The target is a MucBP domain-containing protein from Fructilactobacillus, possibly just one domain of it.

Target sequence: MGPRQRVTASQTIIVHYQDTDGKAIEGLSDKQITGEVGDPYVIDTPDDVPGYKYQKSTIPLQGTFTADQSAVVTYQKNQ

Starting nanobody, numbered sequentially along the chain: QVQLVESGGGLVQAGGSLRLSCAASGRTSSINAMGWFRQAQGKEREFVATIVLRVDYTYYTNSVKGRFTISRDDATNTVYLQMNSLKPEDTAIYYCAAILAGTASALRDEDSYYYWGQGTQVTVSS

Every structure and binding outcome here comes from prediction, and none has been measured.

## Round 1: Y57I/A101N/A104L

We first model Y57I/A101N/A104L, and it appears to impair binding severely. In the starting nanobody, Tyr57 of CDR2 rests on the target's Pro40 and Gln62. In CDR3, Ala101 only grazes target Asp44, while Ala104 nestles against Lys31, Ile33 and Ile43. The variant cannot be placed on the target reliably, so there are no new contacts to read and no single change to blame. The starting design remains the parent sequence.

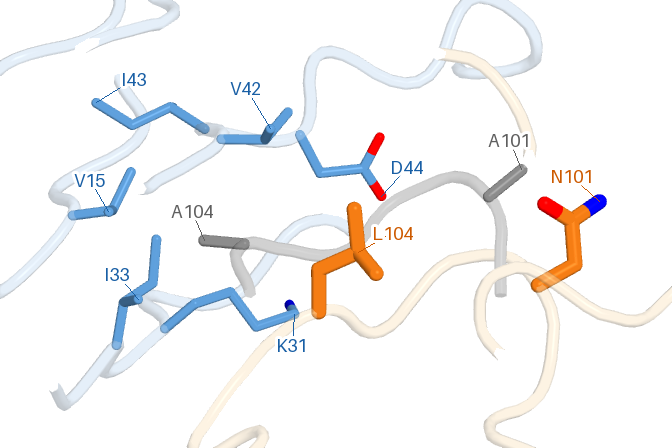
A104L and A101N near target Lys31, Ile33, Ile43 and Asp44, with old side chains gray, new ones orange and target residues blue. Dashes in these pictures mark polar contacts in a single prediction; a bond that most other predictions lack is treated as absent in the text.

## Round 2: R108A

Compared with the parent sequence, R108A is predicted to bind better. Arg108 in CDR3 lies against the target's Asp39 and Pro40, but forms no salt bridge with the aspartate. Alanine keeps the proline contact, so the long, flexible side chain was probably contributing little. Elsewhere, binder Tyr59 gains a hydrogen bond to the backbone of target Gly38, while binder Asn32 eases away from Asp44. R108A is carried forward.

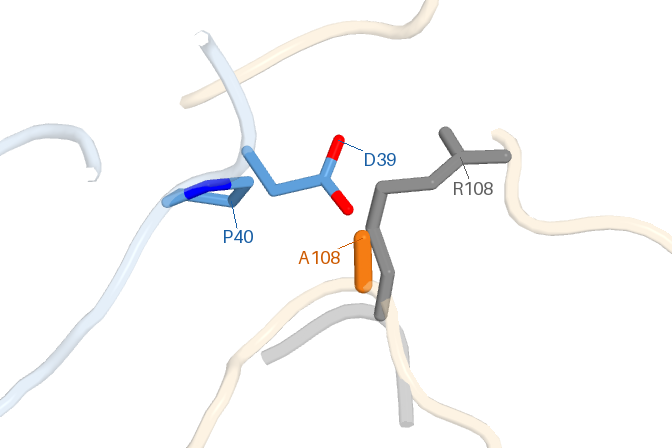
R108A beside target Asp39 and Pro40.

## Round 3: N32L

Under N32L, the modeled interface becomes stronger. Asn32 in CDR1 now only brushes the target's Val42 and Asp44, whereas leucine settles against both. A nonpolar side chain is a natural partner for valine, and covering it better plausibly explains the gain. Leu32 joins the parent sequence.

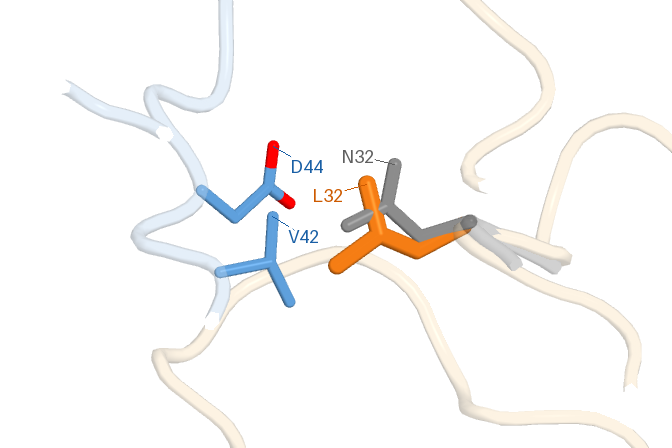
N32L with target Val42 and Asp44.

## Round 4: V52M

With V52M, predicted affinity falls sharply. Val52 in CDR2 also leans on target Val42. Methionine keeps that contact and extends to Gln62, but the binder's Val55 loses its own contact with that glutamine. I suspect the longer side chain crowds a spot that valine already fills. Val52 stays.

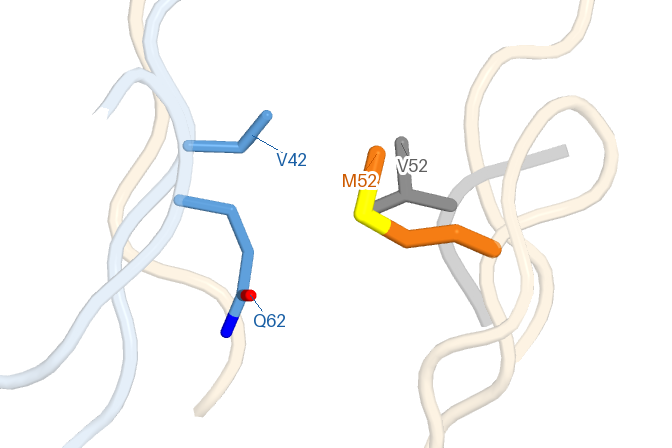
V52M near target Val42 and Gln62.

## Round 5: T103W

The next model carries T103W, which appears to impair binding. Thr103 in CDR3 makes only glancing contact with the target's Lys31 and Asp44. Tryptophan spreads over Tyr17, Gly27, Leu28, Lys31 and Pro46, and the residue's backbone hydrogen-bonds to Tyr17 and to the Asp44 main chain. These contacts do not explain the loss, but they show that touching more of the target need not help. Threonine is retained.

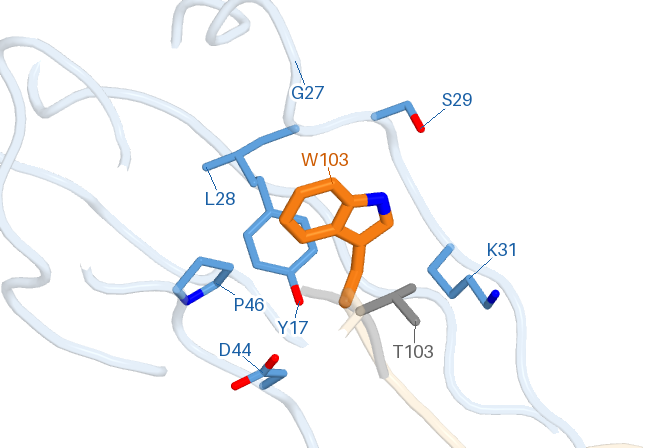
T103W among target Tyr17, Gly27, Leu28, Lys31, Asp44 and Pro46.

## Round 6: A106E

Set against the parent sequence, A106E is predicted to bind far worse. Ala106 in CDR3 sits on the target's Phe65. Glutamate still reaches the ring, but also brings its carboxylate up against target Asp39, and repulsion between the two is the likely cost. A new contact between binder Tyr57 and target Gly63 does not compensate, and the change is dropped.

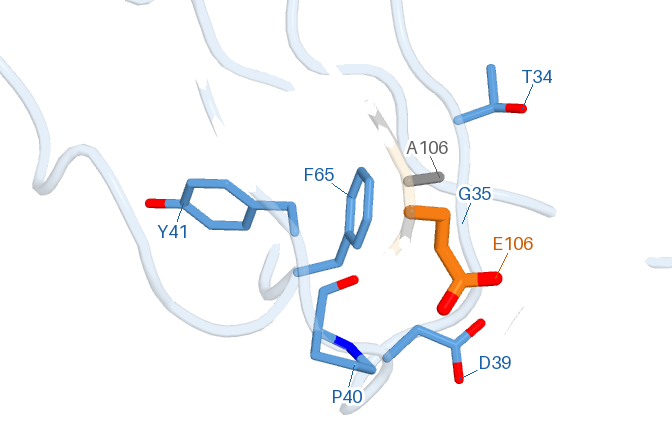
A106E near target Asp39 and Phe65.

## Round 7: A104S

Under A104S, the computed interface becomes much weaker. The methyl group of Ala104 tucks against the target's Lys31, Ile33 and Ile43. Serine keeps only Ile33 of these and hydrogen-bonds to the Asp44 backbone. Binder Thr103 also gains a bond to Asp44, and Tyr57 again meets Gly63. A hydroxyl is costly to bury among aliphatic side chains, and the new bonds apparently cannot pay for that and the lost packing. We keep alanine.

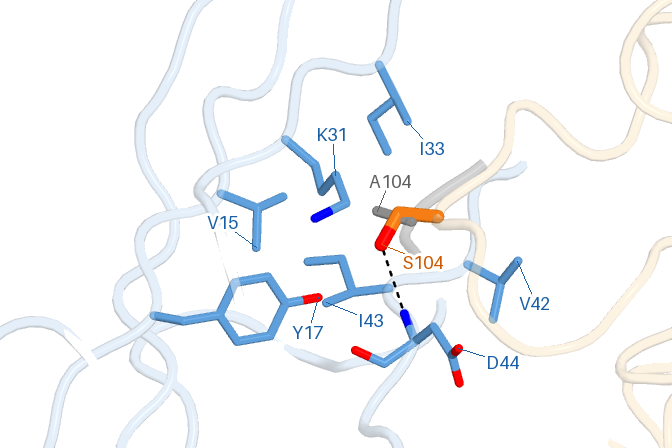
A104S with target Lys31, Ile33, Ile43 and Asp44.

## Round 8: A104Y/S105N/L107P

With A104Y/S105N/L107P, predicted affinity drops steeply. In the parent sequence, this part of CDR3 runs along a target strand: Ser105 pairs backbone to backbone with Val42, and Leu107 does so with Pro40 while covering Pro40, Tyr41 and Val42. The variant yields no trustworthy complex. Proline lacks the amide hydrogen needed for that pairing, and tyrosine may be too large for the Ala104 site, but their effects cannot be separated. All three changes are discarded.

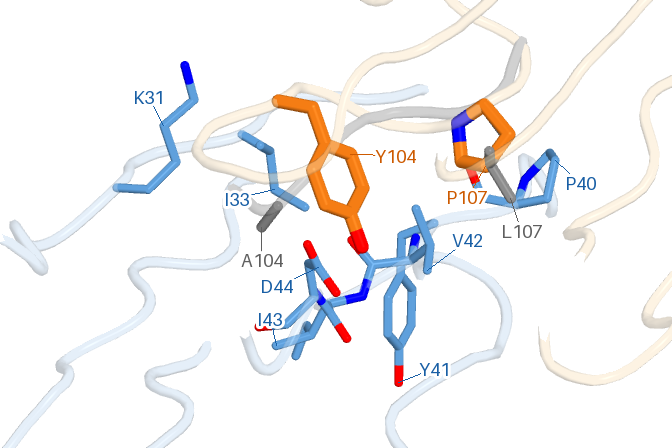
A104Y and L107P, with the variant laid onto the earlier design's pose, near target Lys31, Ile33 and Pro40 to Asp44.

## Round 9: V55H

Modeling V55H suggests that it impairs binding. Val55 in CDR2 rests against the target's Gln62, and histidine, although larger, hardly reaches it. The flat ring seems to fit here less well than a compact, branched side chain. The parent sequence stands.

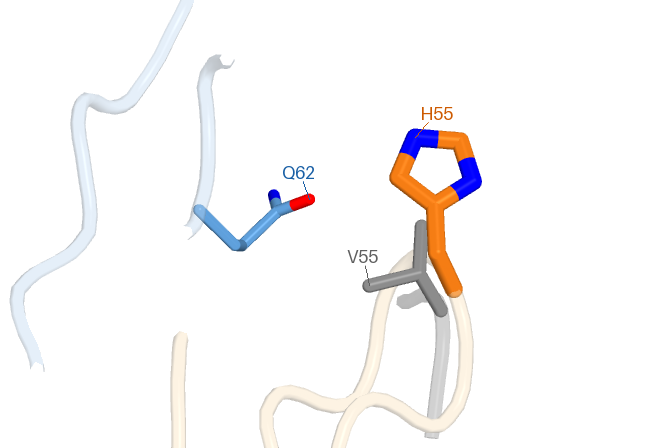
V55H beside target Gln62.

## Round 10: A106S

The A106S variant is predicted to bind about as well as the parent sequence. Serine sits on target Phe65 just as alanine does, and binder Tyr57 picks up target Gly63. The position evidently tolerates a small polar group, which supports charge as the trouble with glutamate. With no clear gain, serine is not adopted.

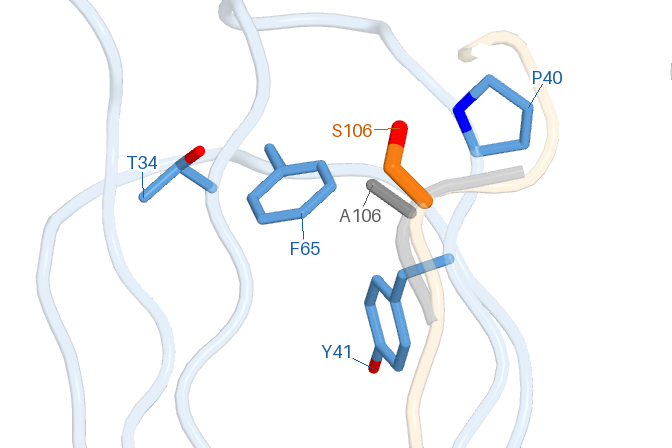
A106S near target Thr34, Pro40, Tyr41 and Phe65.

## Round 11: L32M/S105I/D109Y

Under L32M/S105I/D109Y, the modeled interface weakens greatly. Met32 touches the target's Val42 and Asp44 as leucine does, and Ile105 preserves the backbone pairing with Val42. Asp109 in CDR3 has no stable partner, whereas tyrosine reaches target Arg4, Gln5, Arg6, Gly35 and Asp39, hydrogen-bonding to Asp39 and the Glu36 backbone. Nothing in these contacts accounts for the loss or singles out a culprit. None of the changes is kept.

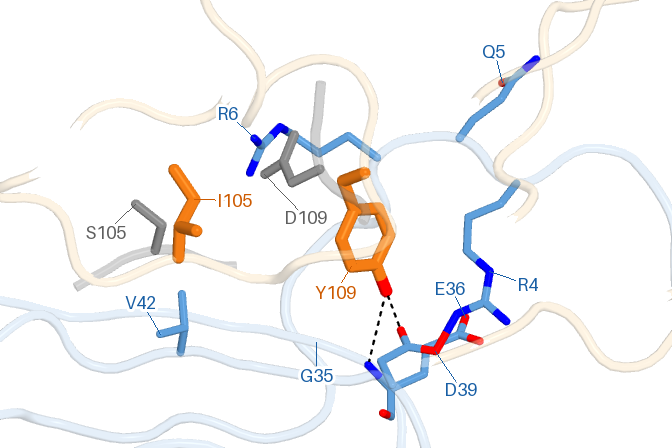
D109Y and S105I with target Arg4, Gln5, Arg6, Gly35, Glu36, Asp39 and Val42.

## Round 12: V55T/A101R/S105A

With V55T/A101R/S105A, predicted affinity rises. Threonine has much the shape of valine, so it keeps the contact with target Gln62 and adds a hydrogen bond to it. Where Ala101 only skims target Asp44, arginine lies along it, forms salt bridges with Asp44 and Asp47, and bonds to the Thr45 backbone. Ala105 maintains the main-chain pairing with Val42. A positive charge suits this acidic loop well, but the credit belongs to the three changes together, and all enter the parent sequence.

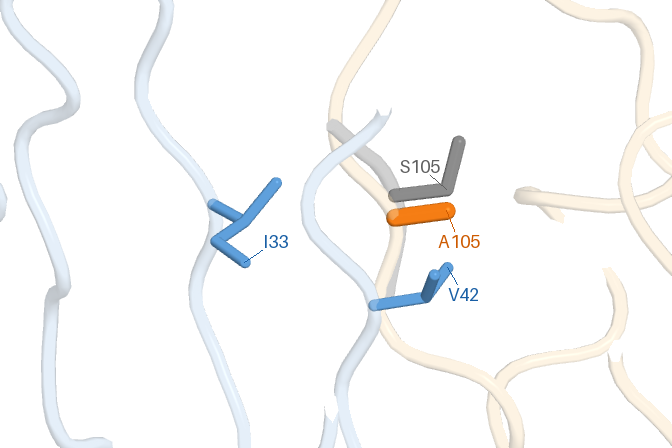
S105A beside target Ile33 and Val42.

## Round 13: E110D

In the model, E110D appears to leave binding unaffected. Neither glutamate nor the shorter aspartate makes a lasting target contact from this CDR3 position, and the charge is the same. Glu110 stays.

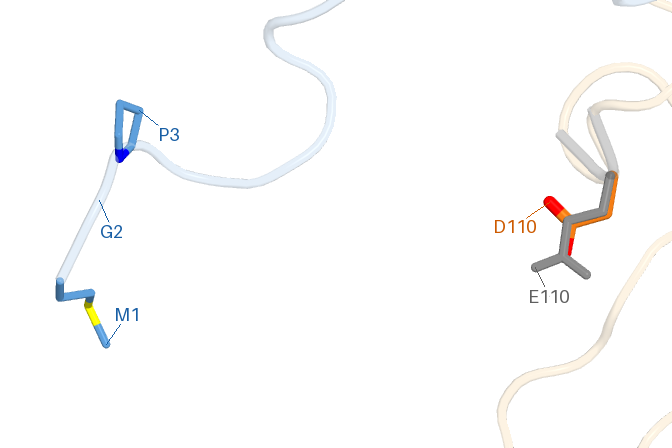
E110D with target Met1, Gly2 and Pro3.

## Round 14: Y59L

Against the parent sequence, Y59L is predicted to bind much worse. Tyr59 in CDR2 lies on the target's Pro40 and Thr64 and hydrogen-bonds to the Gly38 backbone. Leucine retains only Pro40, and binder Ala108 loses its contact with that proline too. Both the reach of the ring and its hydroxyl probably matter, so tyrosine remains.

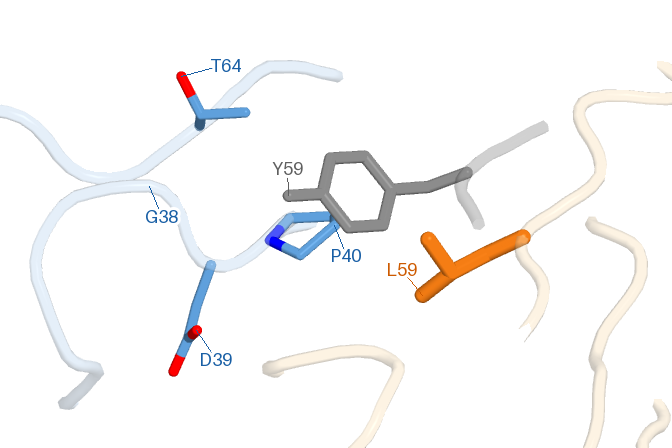
Y59L near target Gly38, Asp39, Pro40 and Thr64.

## Round 15: D111E

Under D111E, the computed interface becomes neither stronger nor weaker. Asp111 in CDR3 has no persistent contact with the target, and lengthening it by one methylene creates none. The parent sequence is unchanged.

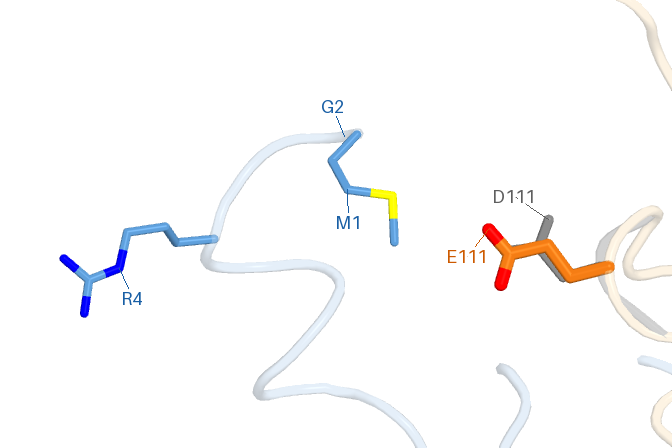
D111E with target Met1, Gly2 and Arg4.

## Round 16: E110T

With E110T, predicted affinity stays about where it was. Threonine, like glutamate, finds no steady partner, so the charge here seems unimportant. Binder Ala104 regains its contact with target Lys31, which had slipped in the parent sequence, without evident benefit. The change is not taken up.

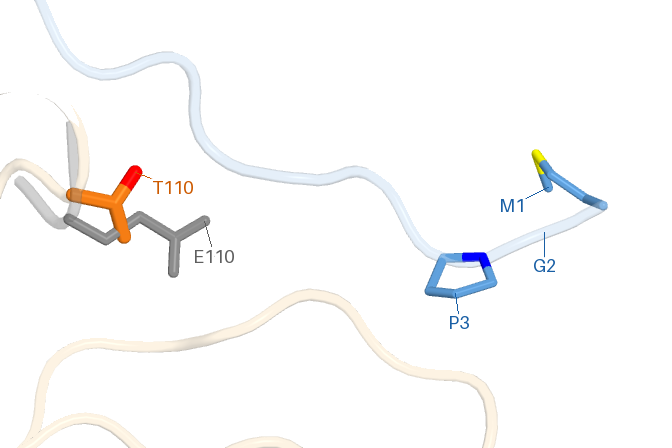
E110T with target Met1, Gly2 and Pro3.

## Round 17: L107E/E110G/Y113D

Here we model L107E/E110G/Y113D, and it appears to impair binding badly. The nanobody adopts a different pose, in which Glu107 has lost all of leucine's contacts with target Pro40, Tyr41 and Val42. Positions 110 and 113, previously unengaged, now hydrogen-bond to the backbones of target Ala9 and Thr34, respectively. Putting a charge on leucine's hydrophobic patch is my main suspect, though it is not tested alone. All three changes are dropped.

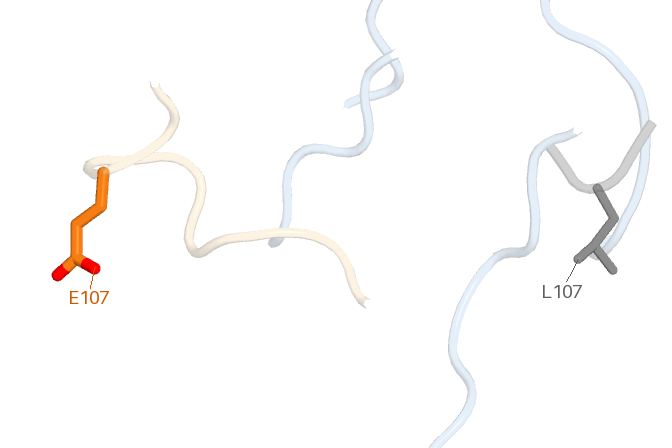
L107E, with the old binder laid onto the new pose and no target residue close enough to be drawn.

## Round 18: A106N

Compared with the parent sequence, A106N is predicted to bind better. Asparagine keeps alanine's contact with target Phe65, lies against Asp39, and hydrogen-bonds to both Asp39 and the Thr34 backbone. Binder Ala104 also recovers Lys31. A neutral amide can donate to the carboxylate that glutamate presumably repelled and serine did not engage, which fits all three results here. Asn106 is kept.

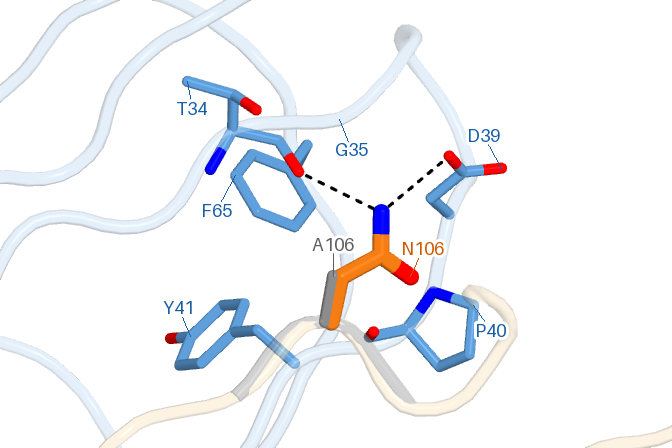
A106N with target Thr34, Asp39 and Phe65.

## What the target wants

The best design carries N32L/V55T/A101R/S105A/A106N/R108A. It is predicted to bind far better than the start, with a confidently modeled interface.

Final sequence: QVQLVESGGGLVQAGGSLRLSCAASGRTSSILAMGWFRQAQGKEREFVATIVLRTDYTYYTNSVKGRFTISRDDATNTVYLQMNSLKPEDTAIYYCAAILRGTAANLADEDSYYYWGQGTQVTVSS

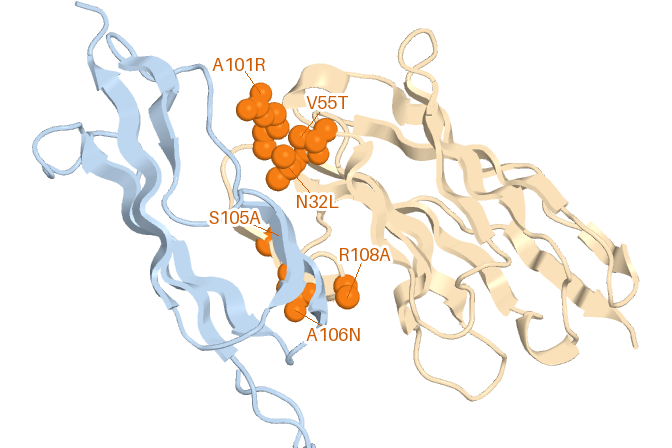
The final complex, with the target pale blue, the binder pale orange and side chains that differ from the start as orange spheres.

The predictions favor a CDR3 laid along target Pro40 to Asp44, held by backbone hydrogen bonds from binder Gly102, Thr103, Ala105 and Leu107. They favor small side chains at binder positions 104 and 108, nonpolar at 104, and a hydrophobic cover for target Val42 from Leu32, Val52 and Leu107.

Around this core, the favored binder matches the target's polar groups. Its Arg54 and Arg101 face Asp44 and Asp47, its Asn106 donates to Asp39 beside Phe65, and its Thr55 and Tyr57 meet Gln62, while its Tyr59 spans Pro40, Thr64 and the Gly38 backbone. Support for Thr55, Arg101 and Ala105 comes only from their joint introduction.

The models argue against an acid at binder position 106, a hydroxyl at 104, bulkier residues at 52, 55 and 103, and leucine in place of Tyr59. Replacing Leu107 also looks risky, though it was changed only in combination. The modest swaps at 110 and 111 make no predicted difference, and extra contacts alone are a poor guide to improvement.